The target is an ABM domain-containing protein from Rhodospirillales.

Target sequence: MNLRALFDSCKPPYDRLEPFGCPPEFRRCIVSRFAIFVTVKLKPGTAEEFEPIILENATAAMRDEPECHEFHVMKNNEDPDTYHFFEVYSAPSSLDAHRETAHYKKFVSRTGDMVTEKHIQRVTMLNH

Starting antibody Fv, numbered sequentially along each chain: VH: QVQLQESGAEVMKPGASVKISCKATGYDFIKHAMEWMKQRPGGGLEYIGEIIPREELTYYNEKFKGKATFTADTSSNTAYMQLSSLTSEDSAVYYCARVSSSGNYWGQGTTLTVSS VL: DIELTQSPATLSVTPGDSVSLSCRASQSVSNMLHWYQQKSHEPPRLLIKYASKLLSGIPSRFSGSGSGTDFTLSINSVETEDFGMYFCGQDYTLPRTFGGGTKLEIK

Predicted structure:
């Protein structure tokens, strides 16, 4: 990505000082956030127990972590033992902070024997 | 089939340290958290914390931070809890436990007596 | 920390009686409340997970109910092997916490 080109197209809407790296005159400012897409596959028969545990983690992340902006938990409609999480953070260090929380540690501890596969992909949000 | 075998009873002097072991058999040790519990005479159970070997994570109940230290040896499938700076208040039965969706398994308990 | 209050502290019963044990949480724990049995000189044994799910191998005379803050363990027709201590424990938030126990004893 050409950051200089993005910077040069940002124009301030103000007649005053610009506080951040994206100039205020930029009519469309592309802001990158750190996002991950997680896929987990479960042992058969564990999904009912798994759901409330991941939902508590997601709820606590949104409540208690200022740097966690989105945490969506999704069931796969074609495979009832597969779940997806879409998580948006301010930066990679914000995900590191998430992994130090009590609610994350509880989630990992209580679901570790249910999960047979886990895949994490870094993704770029193209809208929102 | 799942079995947690703790080390034997300990009699210790105040100020010493002790290391209690918990050997796991019958399951994939690295994939499961190992929890530690304290039970004083009179029956109350206290959660000390847990270790998650695969993630190399520990959680300590605030009450036991600085008192308890967890380690694990994946080559021997053994979890350890070290208790430091022992006092008479540390006299109790200590359990390791694997508490998970597939069941709850407890060690037989390690009795610790701290006396002069 | 979430406080769990069990009542009564002691139940004295004759084999064949049916009993209910209470556990009250200081705040909601959803359904993440579990019931344990402990006999003298033994570790605790999980009977019921998630308020109402009976573990494999536990007799069907045991049942659990409740959600949020109020939970009940019921034993239909107590047998001599059922005497001992019963604890509730929550796993909704860390640290895990336990109730003070109910002693079930022979009258």
């Amino acid at each position: 990505m050409n950051l200089r080109a993005l910077f040069d197209s940002c124009k301030p809407p103000y007649d005053r000082l610009e506080p951040f790296g994206c100039p205020p005159e930029f009519r469309r400012c592309i802001v990158s956030r750190f996002a991950i897409f997680v896929t987990v596959k479960l042992k058969p028969g564990t999904a009912e127990e798994f759901e409330p545990i991941i939902l508590e983690n997601a709820t606590a992340a949104m409540r208690d972590e200022p740097e966690c902006h989105e945490f969506h938990v999704m069931k796969n409609n074609e495979d009832p033992d597969t779940y997806h999480f879409f998580e948006v953070y301010s930066a990679p260090s914000s995900l590191d902070a998430h992994r130090e929380t009590a609610h994350y540690k509880k989630f990992v501890s209580r679901t570790g024997d249910m999960v047979t596969e886990k895949h994490i992909q870094r993704v770029t949000m193209l809208n929102h | 089939q799942v079995q947690l075998q703790e080390s034997g009873a300990e009699v210790m002097k105040p100020g010493a340290s002790v290391k209690i072991s918990c050997k796991a058999t019958g399951y994939d040790f690295i994939k499961h958290a190992m929890e530690w519990m304290k039970q004083r005479p009179g029956g109350g159970l206290e959660y000390i914390g847990e270790i998650i070997p695969r993630e190399e994570l520990t959680y300590y109940n605030e009450k036991f931070k600085g008192k308890a230290t967890f380690t694990a040896d994946t080559s021997s499938n053994t979890a350890y809890m070290q208790l430091s700076s022992l006092t008479s208040e540390d006299s109790a039965v200590y359990y390791c436990a694997r508490v998970s969706s597939s069941g709850n398994y407890w060690g037989q308990g390690t009795t610790l007596t701290v006396s002069s | 920390d979430i406080e769990l209050t069990q009542s009564p502290a002691t139940l004295s019963v004759t084999p064949g009686d049916s009993v209910s044990l209470s556990c009250r949480a200081s705040q909601s724990v959803s359904n993440m409340l579990h019931w344990y049995q402990q006999k003298s000189h033994e570790p605790p044994r999980l009977l019921i997970k998630y308020a109402s799910k009976l573990l494999s191998g536990i007799p069907s005379r045991f049942s659990g109910s409740g959600s949020g803050t109020d939970f009940t363990l019921s034993i239909n027709s107590v047998e001599t092997e059922d005497f001992g201590m019963y604890f509730c424990g929550q796993d909704y938030t860390l640290p895990r916490t336990f109730g003070g126990g109910t002693k079930l004893e022979i009258k």

All structures and outcomes here are computed rather than measured, with each design judged at its predicted binding interface.

The first trial is heavy His32Tyr, in CDR-H1, and it ranks far worse than the starting design. The histidine packs against target Asp113, whereas the tyrosine variant yields no reliable model of the complex. Tyrosine keeps an aromatic ring but is longer and cannot take on a positive charge, so it may be a poorer fit beside the aspartate in both shape and chemistry. The starting sequence remains the working design.

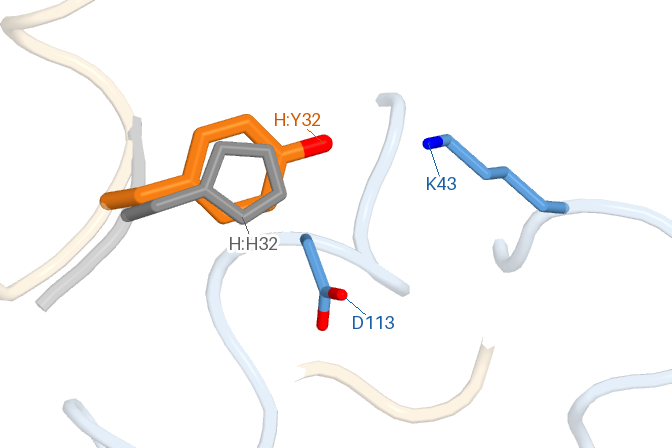
Heavy His32Tyr is overlaid on the earlier pose near target Lys43 and Asp113, with the old side chain gray, the new one orange and target residues blue. In every panel, a dashed line is a polar contact in that particular model; only those that persist from model to model count as bonds in the text.

Light Tyr92Lys, in CDR-L3, ranks far better. The tyrosine packs against Glu56 on a target helix and makes a backbone hydrogen bond with target Lys106. Lysine keeps that bond and forms a salt bridge with Glu56, which suggests that this acidic spot is better served by a flexible, positive side chain than by a ring.

Contacts change elsewhere too. Heavy Lys31 gains a backbone-to-backbone hydrogen bond with target Asp113, heavy Arg54 bonds to the backbone of target Gly112, and heavy Glu55 gains a backbone hydrogen bond with target Arg99. Light Met32, meanwhile, loses its packing against target Pro52 and Ile53. The benefit may therefore extend beyond the new salt bridge. The working design now carries light Lys92.

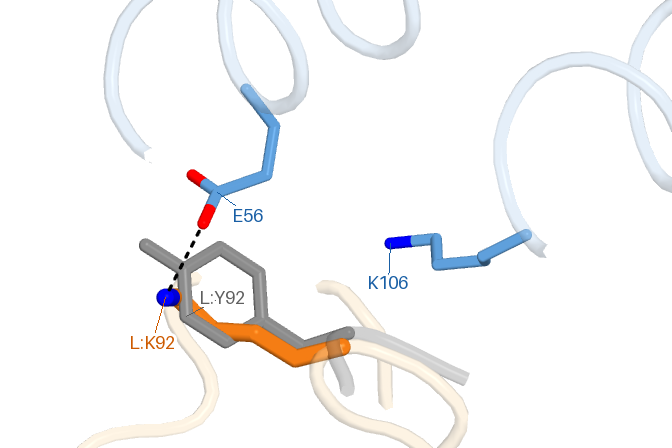
Light Tyr92Lys is shown with target Glu56 and Lys106.

Heavy His32Tyr is tried again, this time with light Lys92 present, and the result ranks far worse than the working design. Histidine still rests against target Asp113, and replacing it again leaves the binder without a dependable placement. The same outcome in both backgrounds points to a problem local to this part of CDR-H1, one that the light-chain mutation does not offset. His32 stays.

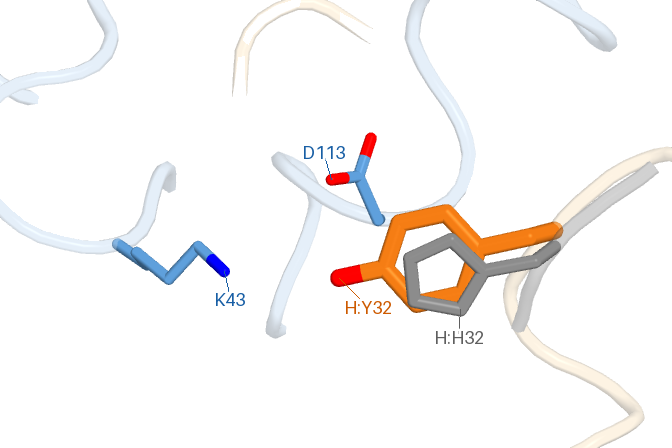
Heavy His32Tyr is overlaid on the working design's pose, beside target Lys43 and Asp113.

With heavy Glu55Leu, in CDR-H2, the design ranks far worse. The glutamate has both a salt bridge and a backbone hydrogen bond with target Arg99, and it also packs on target Val108. Leucine could in principle suit the valine, but it has no charge to offer the arginine. The variant cannot be placed with confidence, so the lost charge pairing is a plausible cause, and the mutation is dropped.

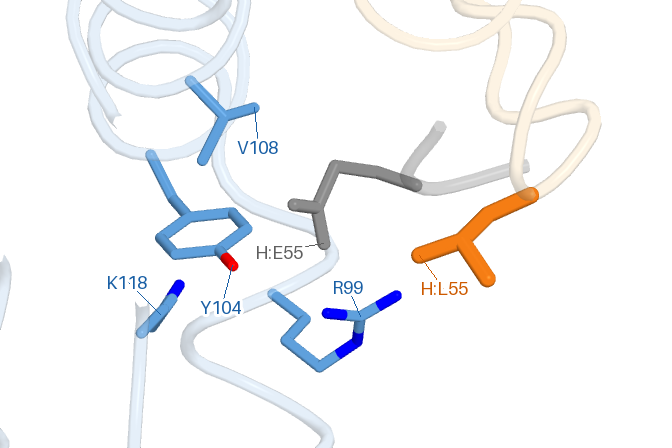
Heavy Glu55Leu is superimposed on the earlier pose, among target Arg99, Tyr104, Val108 and Lys118.

The next trial, heavy Arg54Asp in the same loop, ranks far worse. Arginine hydrogen-bonds to the backbone of target Gly112, a job suited to a long side chain tipped with hydrogen-bond donors. Aspartate is much shorter, cannot donate such a bond in its charged form, and would add an acid next to heavy Glu55 and Glu56. Any of these could explain why no trustworthy complex emerges. The working design keeps Arg54.

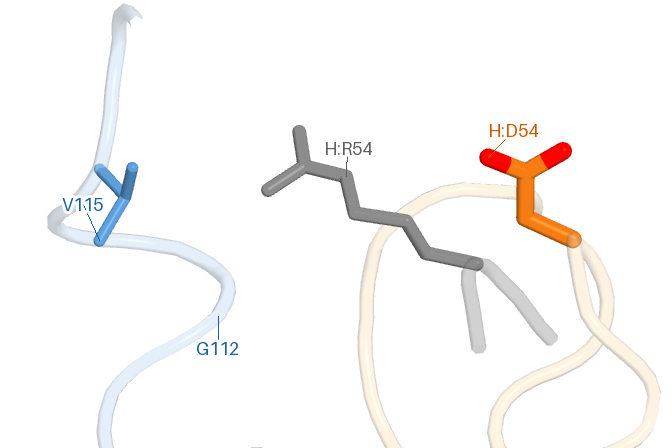
Heavy Arg54Asp is set on the earlier pose, near target Gly112 and Val115.

Heavy Ile52Met, also in CDR-H2, ranks far worse. Isoleucine lies against Lys105, Val108 and Ser109 on one face of a target helix, while the methionine variant has no well-defined binding mode. Both residues are hydrophobic, so shape is the likelier issue: a compact, branched side chain gives way to a longer, more flexible one. Isoleucine is retained.

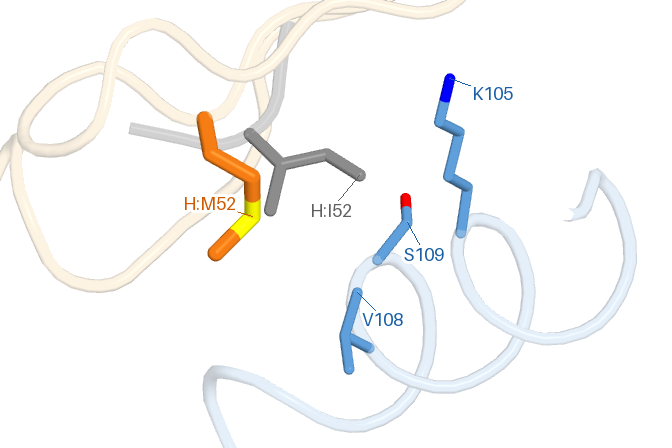
Heavy Ile52Met is overlaid on the earlier pose, against target Lys105, Val108 and Ser109.

Further along CDR-H2, heavy Tyr59Glu gives a design that ranks far worse. The tyrosine packs on target Ala102 and Lys105, and with glutamate the prediction no longer settles on a convincing complex. An acid might seem a natural partner for lysine, but lysine also has a long hydrocarbon stem that can lie against a ring. The result suggests that this packing surface matters more here than a possible charge pair. Tyr59 stays in place.

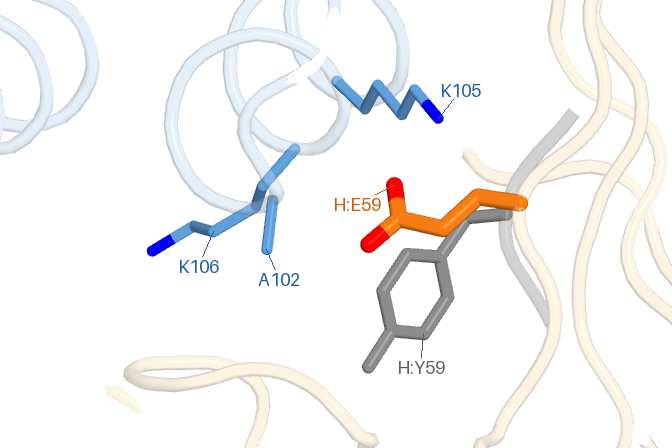
Heavy Tyr59Glu is placed on the earlier pose, with target Ala102, Lys105 and Lys106.

Heavy Glu55Val returns to an earlier CDR-H2 position and ranks far worse. The glutamate's links to target Arg99 and its packing on Val108 again give way to an uncertain placement. Valine is smaller than leucine and branches closer to the backbone, yet it fares similarly. Both lack the carboxylate, which strengthens the inference that this position needs its acid. Glu55 is kept.

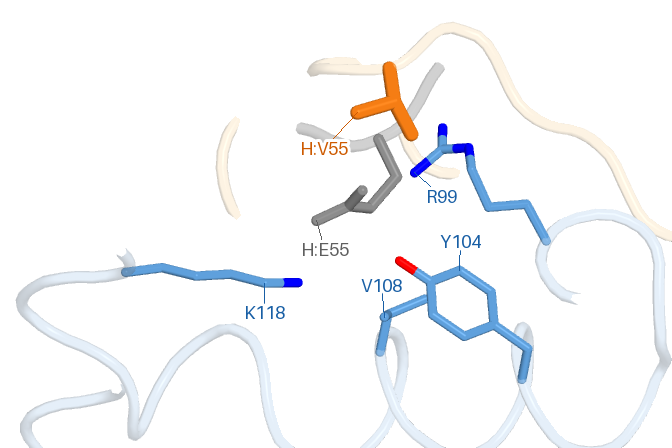
Heavy Glu55Val is superimposed on the earlier pose, among target Arg99, Tyr104, Val108 and Lys118.

In CDR-H3, heavy Ser102Asp ranks better. The serine only grazes target Asp113, and the new aspartate sits close to that same residue, an arrangement of like charges that would normally be unfavorable. Elsewhere, light Leu94 gains packing against target Ala102. That may reflect a small adjustment in fit, but the contacts do not really explain the improvement. Heavy Asp102 joins light Lys92 in the working design.

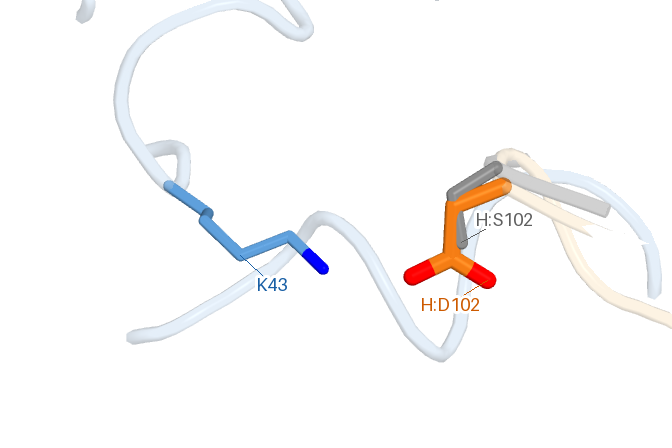
Heavy Ser102Asp is shown with target Lys43.

Heavy Ser100Tyr, in the same loop, ranks far worse than this updated working design. The serine has only marginal contact with target Asp113, and the much larger tyrosine merely brushes target Arg110. Heavy Glu55 picks up a hydrogen bond to target Tyr104, but heavy Ser101 loses its backbone hydrogen bond with Asp113. The ring seems to disturb its neighbor while adding little packing of its own, so Ser100 remains.

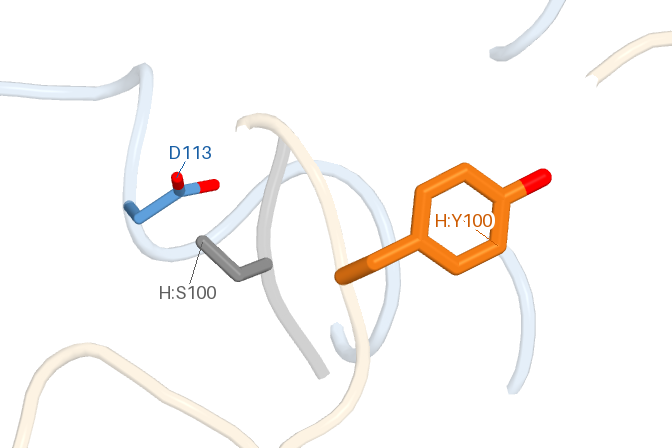
Heavy Ser100Tyr is shown near target Asp113.

Back in CDR-H2, the heavy Leu57Arg variant ranks far worse. Leucine packs on target Tyr104 and Lys105, whereas arginine makes only glancing contact with target Arg99, Glu100 and Tyr104. The binder shifts on the target: heavy Arg54 loses its bond to the Gly112 backbone, and heavy Glu55 loses both its salt bridge and its backbone hydrogen bond with Arg99. A long, positive side chain probably sits poorly between Arg99 and Lys105, and the disruption spreads through the loop. The mutation is not carried forward.

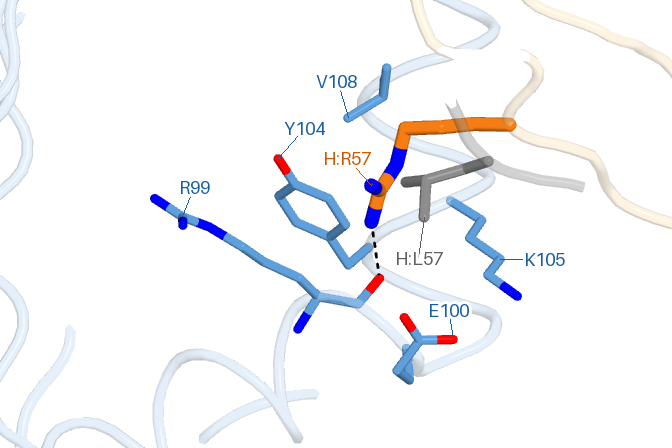
Heavy Leu57Arg is shown among target Arg99, Glu100, Tyr104, Lys105 and Val108.

Light Lys49Glu, a framework mutation just before CDR-L2, ranks far worse. The lysine is only lightly in contact with target Glu49, yet reversing its charge leaves no credible model of the complex. Repulsion between the glutamates is a reasonable explanation, since charges can act without close packing. The working design keeps its lysine.

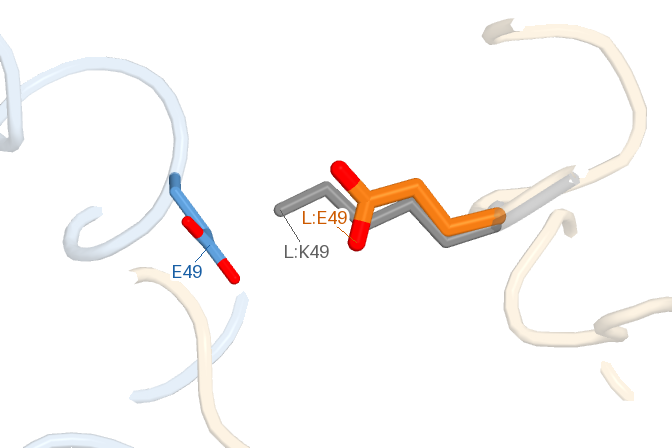
Light Lys49Glu is overlaid on the earlier pose, next to target Glu49.

Changing CDR-L1 with light Met32Gln produces a design that ranks far worse. Methionine sits loosely against target Ile53, Glu56 and Lys106, and glutamine holds no consistent contact with the target. The binder moves, and light Lys92 loses its packing on Glu56. Methionine may provide nonpolar support that a polar amide of similar length cannot, although its faint contacts hardly account for so large an effect. Met32 is retained.

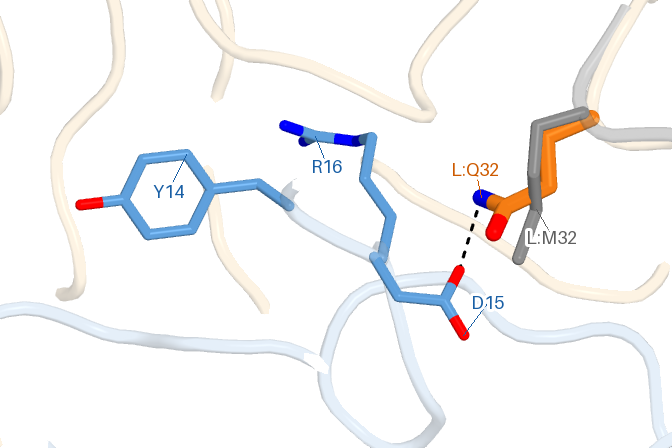
Light Met32Gln is shown with the old binder laid onto the new pose, near target Tyr14, Asp15 and Arg16.

Heavy Ala33Lys, in CDR-H1, ranks far worse. Alanine's methyl group packs on target Ser109, and the lysine variant cannot be positioned reliably. There is probably too little room for a long side chain, and its positive charge would also come near target Lys106 and Arg110. Ala33 stays.

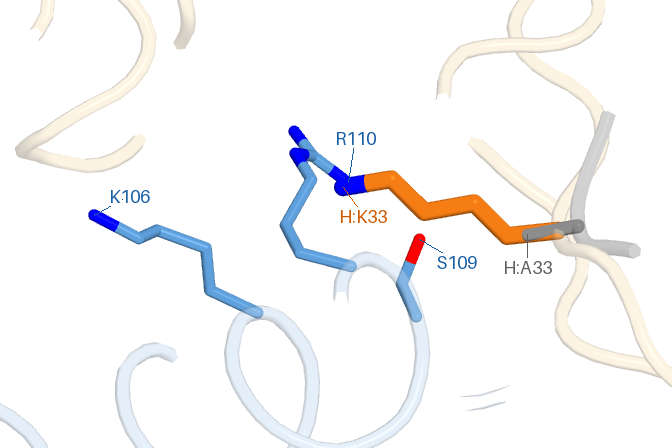
Heavy Ala33Lys is set on the earlier pose, beside target Lys106, Ser109 and Arg110.

The best design overall carries light Tyr92Lys and heavy Ser102Asp. It ranks far better than the start, and its interface is predicted with confidence.

Final sequence: VH: QVQLQESGAEVMKPGASVKISCKATGYDFIKHAMEWMKQRPGGGLEYIGEIIPREELTYYNEKFKGKATFTADTSSNTAYMQLSSLTSEDSAVYYCARVSSDGNYWGQGTTLTVSS VL: DIELTQSPATLSVTPGDSVSLSCRASQSVSNMLHWYQQKSHEPPRLLIKYASKLLSGIPSRFSGSGSGTDFTLSINSVETEDFGMYFCGQDKTLPRTFGGGTKLEIK

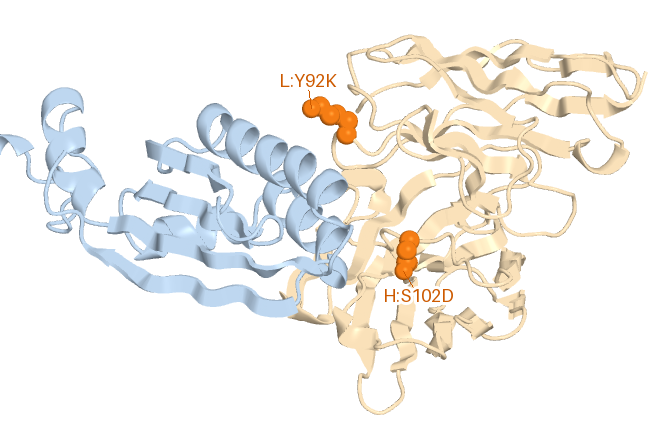
The whole final complex is shown with the target pale blue, the binder pale orange and the side chains that differ from the start as orange spheres.

The predictions favor a binder that lies along the target's helical stretch from Arg99 to Met114 and also reaches Glu49 and Glu56. Charge matching recurs across this site: light Lys92 pairs with target Glu56, heavy Glu55 with target Arg99, and heavy Glu35, heavy Glu50 and light Asp91 with target Arg110, though those last acids are untested by mutation. Heavy Asp102 is also favored, but without a clear reason, so it offers no general case for putting acids beside target Asp113.

Between the charges, the models prefer closely fitted packing: branched hydrophobic side chains at heavy 52 and 57, an aromatic ring at heavy 59 and a small residue at heavy 33. Around target Gly112 and Asp113, they favor keeping heavy His32, the long donor of heavy Arg54 and the hydrogen bonds of heavy Lys31 and Ser101. The changes to avoid are added bulk at heavy 32, 33 or 100, charge at heavy 57 or 59, loss of the acid at heavy 55, and charge reversal at heavy 54 or light 49. Even similar-sized replacements at heavy Ile52 and light Met32 are predicted to be costly.